# A minibinder against a DUF4232 protein from Streptomycetaceae

The binder covered a patch of β-strands and adjoining loops on its target, a DUF4232 domain-containing protein from Streptomycetaceae. The strands offered leucine, methionine and threonine side chains, and the loops added acidic and small polar residues. The binder was a 71-residue minibinder with four strands and a helix. Nothing was measured in a laboratory: every structure and outcome here was computed.

Target sequence: MTLGRGDPGAGSIYYPLDFTNTTTHACTLDGFPGVSLLRGDGSVIGKPAGRQGAKAAAVRIAPGQTVEADLHTLNQGIKGDSCWRKPTLIMVYPPGSTESMTLATSNPVVCGDTFDVGPVH

Starting binder sequence: QYKFTLIKIKRNKELDFFLFTFRDKNGKEVTQLVNRGSVTFIDAEEFSESELEELRKQGREEYDELIKALQ

Predicted starting complex, target first:
């Protein structure tokens, strides 16, 4: 799992959240990942990402294949000037999984109290 | 073999992980997030890959002991 560079446009910022099948077997992801931002002490920043968009069809992922879900927030100033504290970690539950993945990261920086994630595609 | 002391444990029960803070003999500290399937280090730049591998092993052992005790 990797978190890509933020891509601003029209008052929004999208961060691609990439899932790569590193196993030797095909797998299927269906729906929305769960996403939380954490401080270094393990406490949650703000709230878990909301779901943005309609659920897409299940996606089959061959060994070595990468699929993504988009994290969404706003540019600062679009809906007020406030932004959440920068994260130390991002914790992600792949769709339908009870096991999380984590990354040490300082992104996304959530602004306008807007934090959503789209379906895996 | 490296000697690391576990000096702090913090659990997030809702998200089902532990944070383990270890200290080496020189007073350097590193924290790792450990859950059932993964380990993520925080601010581990002062530690070598071999030290991190040993820390990962010790963190996993500590996780397993704590989960067993909680069952």
């Amino acid at each position: 799992m990797t978190l890509g560079r933020g891509d601003p446009g029209a008052g929004s910022i999208y961060y691609p959240l990439d899932f790569t099948n590193t196993t030797t077997h095909a797998c299927t992801l269906d729906g929305f990942p769960g996403v939380s931002l954490l401080r270094g002490d393990g406490s949650v920043i703000g709230k878990p990402a909301g779901r943005q968009g309609a659920k897409a069809a299940a996606v089959r992922i061959a060994p070595g294949q990468t699929v993504e879900a988009d994290l969404h927030t706003l540019n600062q100033g679009i809906k007020g000037d406030s932004c959440w504290r920068k994260p130390t970690l991002i914790m992600v539950y792949p769709p339908g999984s009870t096991e999380s993945m984590t990354l040490a990261t300082s992104n996304p920086v959530v602004c306008g109290d807007t934090f959503d994630v789209g379906p895996v595609h | 073999q490296y000697k690391f002391t576990l000096i702090k444990i913090k659990r997030n029960k809702e998200l089902d992980f532990f944070l383990f803070t270890f200290r080496d003999k020189n007073g350097k500290e590193v924290t790792q997030l450990v859950n059932r399937g993964s380990v993520t280090f925080i601010d581990a730049e002062e530690f070598s890959e071999s030290e991190l591998e040993e820390l990962r092993k010790q963190g996993r052992e500590e996780y397993d002991e704590l989960i067993k005790a909680l069952q």

Each trial edited the binder and was compared with the parent sequence, meaning the best design up to that point.

## The helix and the central strands

Trial 1 changed Asp64 to Asn in the binder's helix, where the aspartate had no steady contact with the target. The predicted affinity was essentially unaltered, and the parent sequence stayed. The asparagine made no contact either, so removing this charge apparently mattered little.

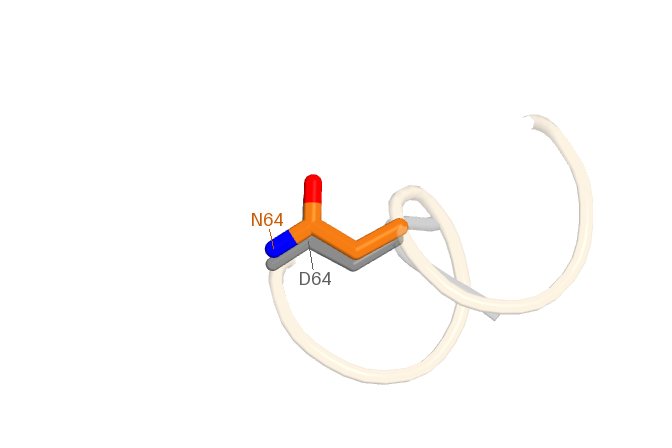
Asp64 to Asn, with the old side chain gray and the new one orange; target residues, blue in these close-ups, are too distant to be drawn. These views use one predicted model apiece and draw its polar contacts as dashes; the text goes by what most predictions agree on, which may be fewer bonds.

Trial 2 combined Leu33 to Ile, Gly37 to Ser and Glu45 to Ser. Leu33, on strand 3, had packed against the target's Met91 and Thr102. Of the loop residues, Gly37 had grazed the target's Glu99 and Glu45 had no stable partner. Predicted binding went sharply downward, and the edits were dropped. The variant could not be placed reliably on the target. Isoleucine branches closer to the backbone than leucine and may have fitted poorly, but no edit was tested alone.

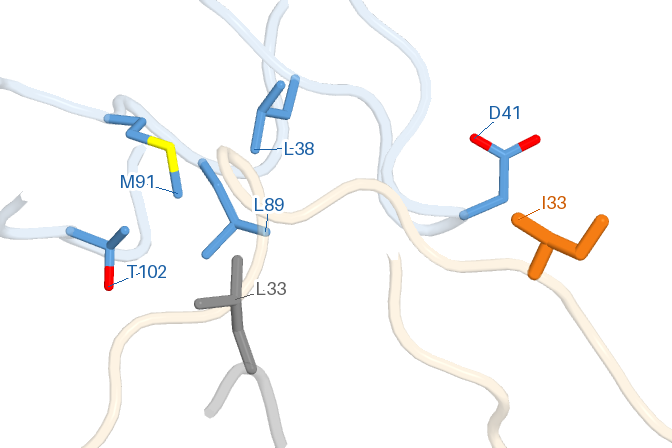
Leu33 to Ile, laid onto the earlier design's pose, with the target's Leu38, Asp41, Leu89, Met91 and Thr102.

Trial 3 made Leu33 to Met, Gly37 to Pro and Ile42 to Arg. The first two sites had the contacts just described, and Ile42, on strand 4, had rested on the target's Thr88 and Leu89. The binder was predicted to hold the target far less tightly, and the parent sequence stood. No dependable pose emerged. A charge against leucine or a proline constraining the loop could each have been costly, and the methionine's share was unknown.

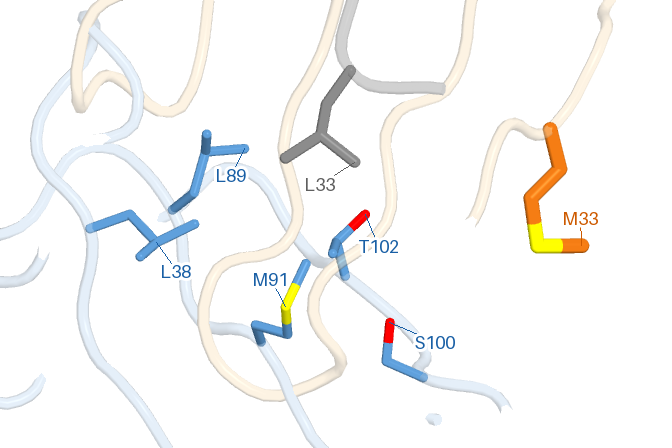
Leu33 to Met, laid onto the earlier design's pose, with the target's Leu38, Leu89, Met91, Ser100 and Thr102.

## Strand 2 and the outlying positions

Trial 4 changed Asp16 to Arg on strand 2, where the aspartate had no lasting target contact. The computed affinity remained about the same, and the edit was not kept. The longer arginine formed a hydrogen bond to the backbone of the target's Thr98, but such a bond competes with water and may have offered little net benefit.

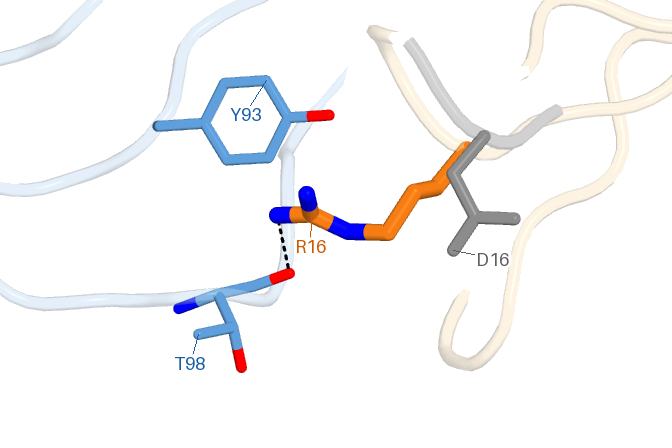
Asp16 to Arg, with the target's Tyr93 and Thr98.

Trial 5 changed Leu19 to Thr, also on strand 2. The leucine had packed against the target's Asp41. The direction of predicted binding was downward, and leucine was retained. The modelled placement became uncertain, possibly because the shorter, more polar threonine could not cover that target loop as leucine had.

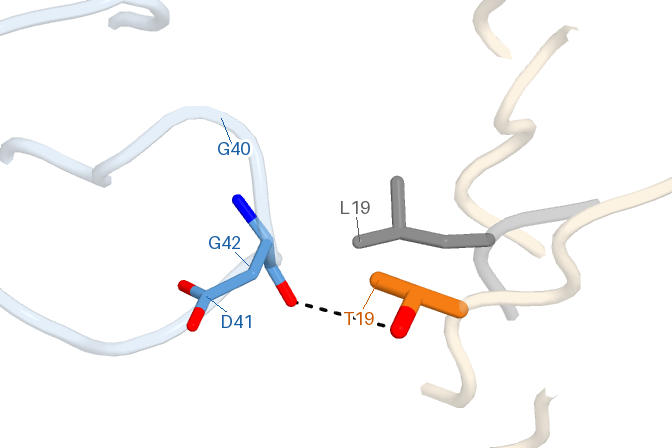
Leu19 to Thr, with the target's Gly40, Asp41 and Gly42.

Trial 6 joined Asp16 to Arg with Glu46 to Gly in a loop and Glu65 to Lys in the helix. None of the old residues had touched the target steadily. The variant was predicted to bind more tightly and became the parent sequence. Arg16 only brushed the target's Thr98, and the other two made no steady contact, so contacts did not explain the gain. Shedding negative charge may have suited a site bearing the target's Asp41 and Glu99, although Arg16 alone had not sufficed.

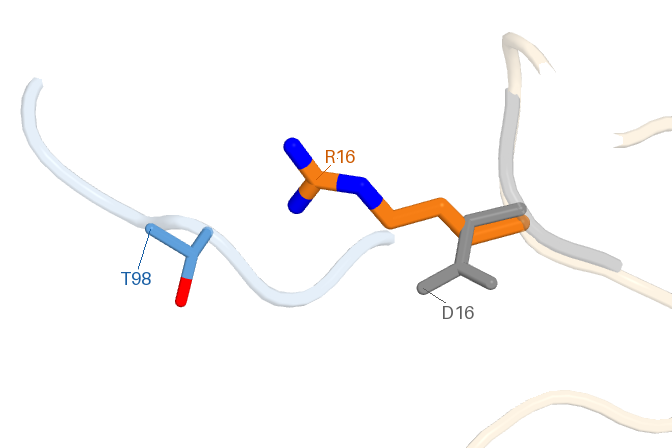
Asp16 to Arg, with the target's Thr98.

Trial 7 changed Ala44 to Ser, at a loop position with no regular target contact. The predicted affinity was practically unchanged, and alanine stayed. The added hydroxyl found no steady partner on the target, which probably explained its lack of effect.

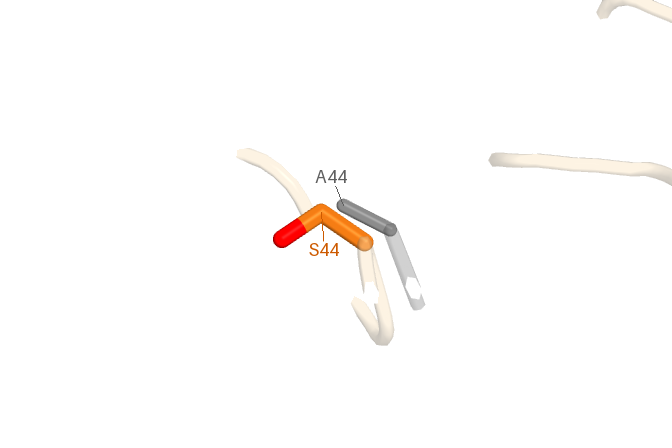
Ala44 to Ser, with no target residue near enough to be drawn.

Trial 8 changed Leu19 to Gln, again replacing the side chain that lay against the target's Asp41. Computed binding moved steeply downward, and the edit was discarded. No convincing complex was obtained. Glutamine has the reach that threonine lacks, so the two results together suggested that leucine's nonpolar character and shape mattered, even beside a charged residue.

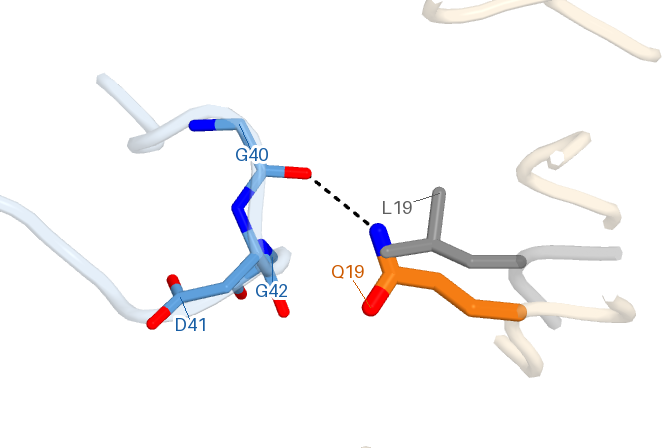
Leu19 to Gln, with the target's Gly40, Asp41 and Gly42.

## Strand 4 and the rim

Trial 9 changed Phe41 to Tyr on the binder's strand 4, where the ring had made only glancing contact with the target's Ala104. The binder was expected to bind less tightly, and phenylalanine was kept. The variant's position on the target was unresolved. So marginal a contact did not explain the loss, though the hydroxyl may have disturbed the binder's own packing.

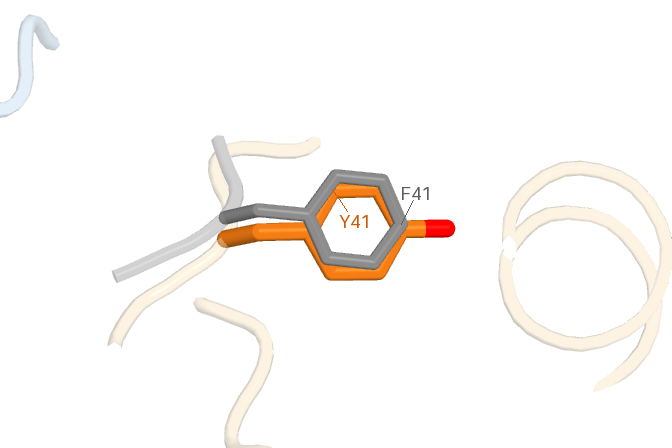
Phe41 to Tyr, with no target residue close enough to appear.

Trial 10 combined Arg11 to Tyr on strand 1, Glu14 to Asp in the following loop and Thr40 to Val on strand 4. The first two had no steady target contacts. Thr40 had packed against the target's Leu89, Thr102, Leu103 and Ala104, and had hydrogen-bonded to both the backbone and side chain of Thr102. The predicted affinity was compromised, and the set was rejected. No trustworthy pose remained. Valine keeps threonine's shape but lacks its hydroxyl, a plausible cause that could not be separated from the other edits.

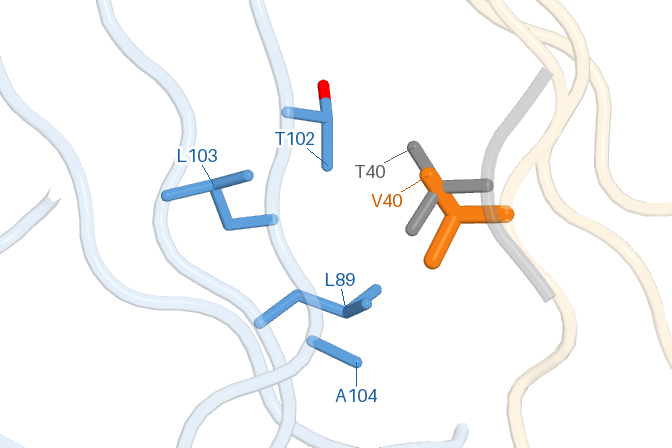
Thr40 to Val, with the target's Leu89, Thr102, Leu103 and Ala104.

Trial 11 changed Arg16 to Phe, replacing a side chain that had lightly touched the target's Thr98. Predicted binding turned strongly downward, and arginine stayed. The complex could not be modelled with confidence. Since aspartate and arginine had both been tolerated, a bulky nonpolar ring at this polar rim seemed a likelier problem than the lost charge alone.

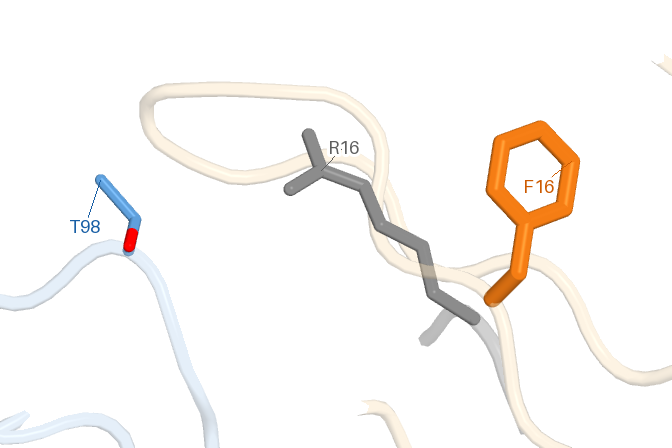
Arg16 to Phe, with the target's Thr98.

Trial 12 changed Glu53 to Ala in the helix, where the glutamate had no persistent target contact. The binder was predicted to bind about as tightly as before, and the parent sequence stood. Alanine likewise stayed clear of the target. As in trial 1, removing one acidic group from the helix seemed of little consequence.

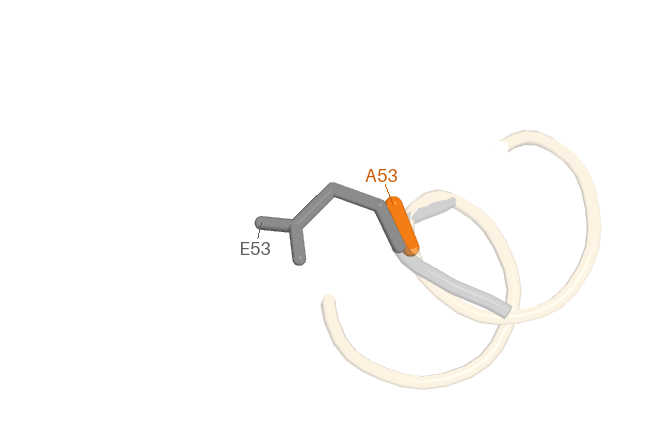
Glu53 to Ala, with no target residue within drawing distance.

## The loop facing the target's Glu99

Trial 13 changed Gly37 to Met in the loop between strands 3 and 4. In this parent sequence, the glycine had no steady target contact. The predicted affinity was greatly improved, and the variant became the parent sequence. Met37 packed against the target's Glu99, probably covering surface that glycine had left open.

The interface also shifted. The binder's Arg16 gained a salt bridge to the target's Glu99, its Ser38 a hydrogen bond to the backbone of the target's Thr102, and its Ile42 a contact with the target's Gly40. The binder's Asn12 and Leu15 lost hydrogen bonds to the target's Gly42 and Tyr93, respectively, and its Leu33 left the target's Met91. The benefit may therefore have come partly from reseating the binder.

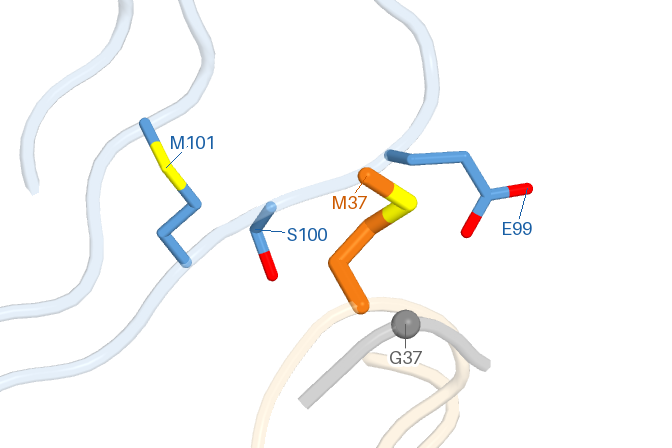
Gly37 to Met, with the target's Glu99, Ser100 and Met101.

Trial 14 changed Arg36 to Leu in the same loop, where arginine had packed against the target's Glu99. Modelled binding went markedly downward, and the edit was dropped. Leucine still packed there, and the binder's Leu33 regained the target's Met91, but Arg16 lost its salt bridge to Glu99. Packing alone apparently could not replace positive charge around this acidic residue.

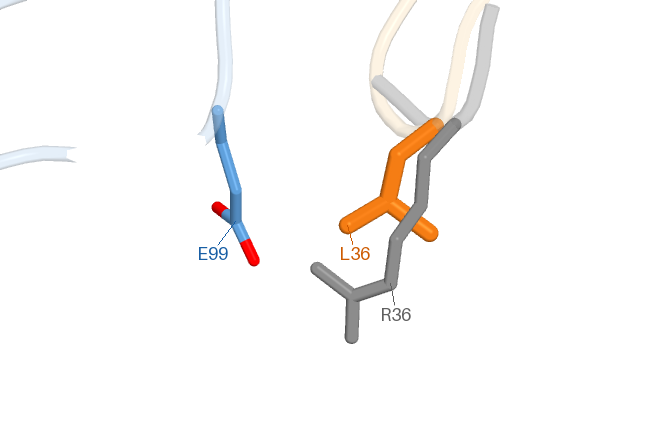
Arg36 to Leu, with the target's Glu99.

## The patch around the target's Met91 and its polar flanks

Trial 15 changed Phe17 to Trp on strand 2. The phenylalanine had sat against the target's Leu38, Gly42 and Met91. The binder was expected to hold the target about as tightly, and the edit was not adopted. Tryptophan kept the Gly42 and Met91 contacts but lost Leu38, while the binder's Ser38 gained a hydrogen bond to the target's Thr102. The patch seemed to accept a larger ring without rewarding it.

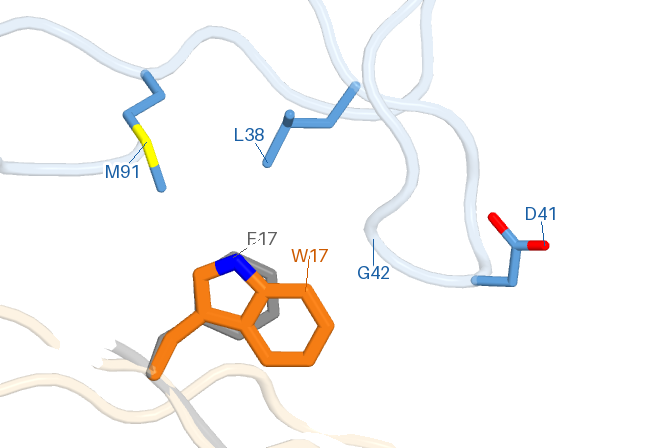
Phe17 to Trp, with the target's Leu38, Asp41, Gly42 and Met91.

Trial 16 made Leu15 to Ile, Phe17 to Thr and Thr40 to Val. Leu15, in a loop, had packed on the target's Met91, Phe17 had covered the patch just described, and Thr40 had packed and hydrogen-bonded around the target's Thr102. The computed affinity was severely compromised, and none of the edits was kept. No reliable binding mode was found. Losing both an aromatic ring and a bonding hydroxyl may have weakened separate anchors, though individual effects were unresolved.

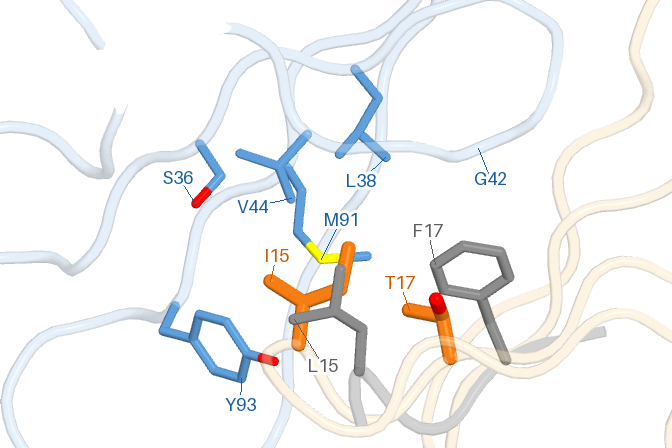
Leu15 to Ile and Phe17 to Thr, with the target's Ser36, Leu38, Gly42, Val44, Met91 and Tyr93.

Trial 17 combined Leu15 to His, Arg36 to Lys and Ser38 to Thr. Leu15 had touched the target's Met91 and Arg36 its Glu99, while Ser38, on strand 4, had bonded to the backbone of its Thr102. The direction of predicted binding was upward, and the variant became the parent sequence. All three contacts survived. His15 added a hydrogen bond to the target's Tyr93, Thr38 added packing on its Met101, and the binder's Ile42 regained the target's Thr88. Adding contacts while preserving the charge at position 36 plausibly helped, but no single edit could be credited.

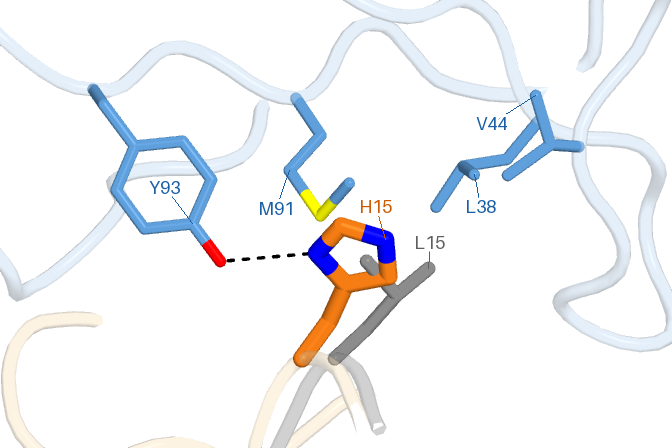
Leu15 to His, with the target's Leu38, Val44, Met91 and Tyr93.

Trial 18 changed Lys10 to Phe on strand 1. The lysine had formed a salt bridge with the target's Asp41 and a hydrogen bond to its backbone. The binder was predicted to bind much less tightly, and lysine was retained. The variant had no well-defined pose, probably because a phenyl ring could supply neither interaction.

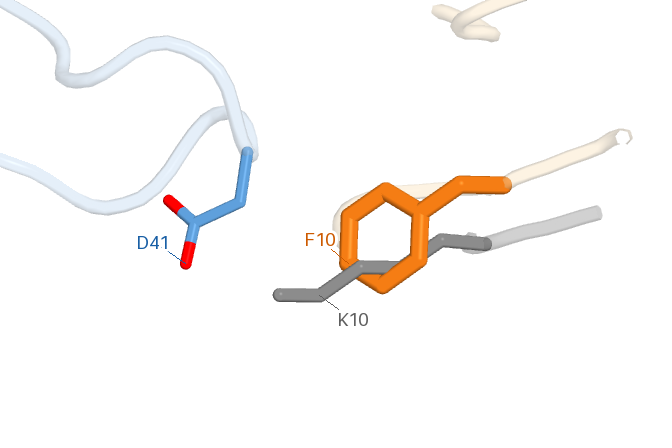
Lys10 to Phe, with the target's Asp41.

Trial 19 combined Asn35 to Ile, Lys36 to Ala and Phe41 to Asn. In the loop, Asn35 had hydrogen-bonded to the backbone and side chain of the target's Ser100, and Lys36 had packed on its Glu99. Phe41 had skimmed the target's Ala104. The predicted affinity was heavily compromised, and the parent sequence stayed. The binder could not be positioned with any certainty. Removing the loop's amide and charge was a plausible cause, but the loss of the strand 4 ring may also have contributed.

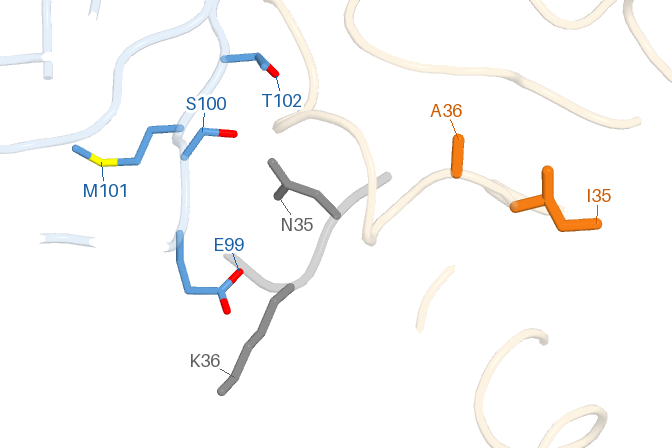
Asn35 to Ile and Lys36 to Ala, laid onto the earlier design's pose, with the target's Glu99, Ser100, Met101 and Thr102.

## The assembled interface

The best design came from trial 17. It carried Leu15 to His, Asp16 to Arg, Arg36 to Lys, Gly37 to Met, Ser38 to Thr, Glu46 to Gly and Glu65 to Lys. It was predicted to bind far better than the starting binder, with a confidently modelled interface.

Final binder sequence: QYKFTLIKIKRNKEHRFFLFTFRDKNGKEVTQLVNKMTVTFIDAEGFSESELEELRKQGREEYDKLIKALQ

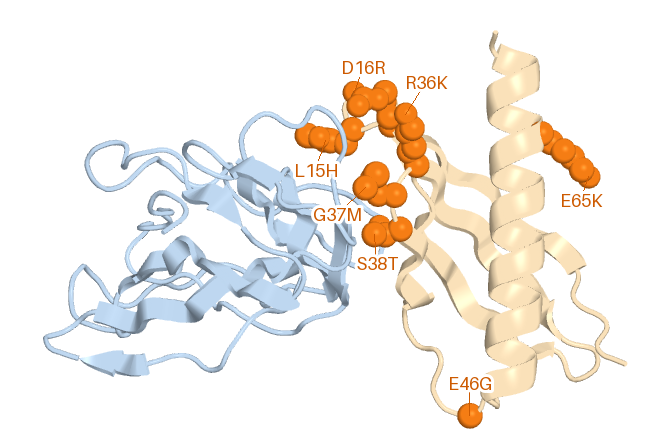
The final complex, with the target pale blue, the binder pale orange and side chains that differ from the start as orange spheres.

## What the target wants from a binder

The predictions favored a mostly nonpolar center flanked by positive charges. At the target's Asp41, they favored Lys10 for the salt bridge and Leu19 for packing. Around its Glu99, they favored Arg16, a basic residue at binder position 36 and Met37, the only edit that improved predicted binding by itself.

In the center, either phenylalanine or tryptophan at binder position 17 served to cover the target's Met91. The favored design also placed His15 against the target's Met91 and Tyr93, Asn35 against its Ser100, and Leu33, Thr38, Thr40 and Ile42 along the strands bearing its Leu89 and Thr102. Support for these residues came from modelled contacts and combined edits, so their individual importance was less certain.

The predictions argued against phenylalanine at binder positions 10 and 16, leucine at 36, polar replacements for Leu19 and tyrosine at 41. Single edits away from the interface made little difference. Overall, they favored extending contact along the target's stretch from Glu99 to Thr102 while preserving the positive charges facing its acidic loops.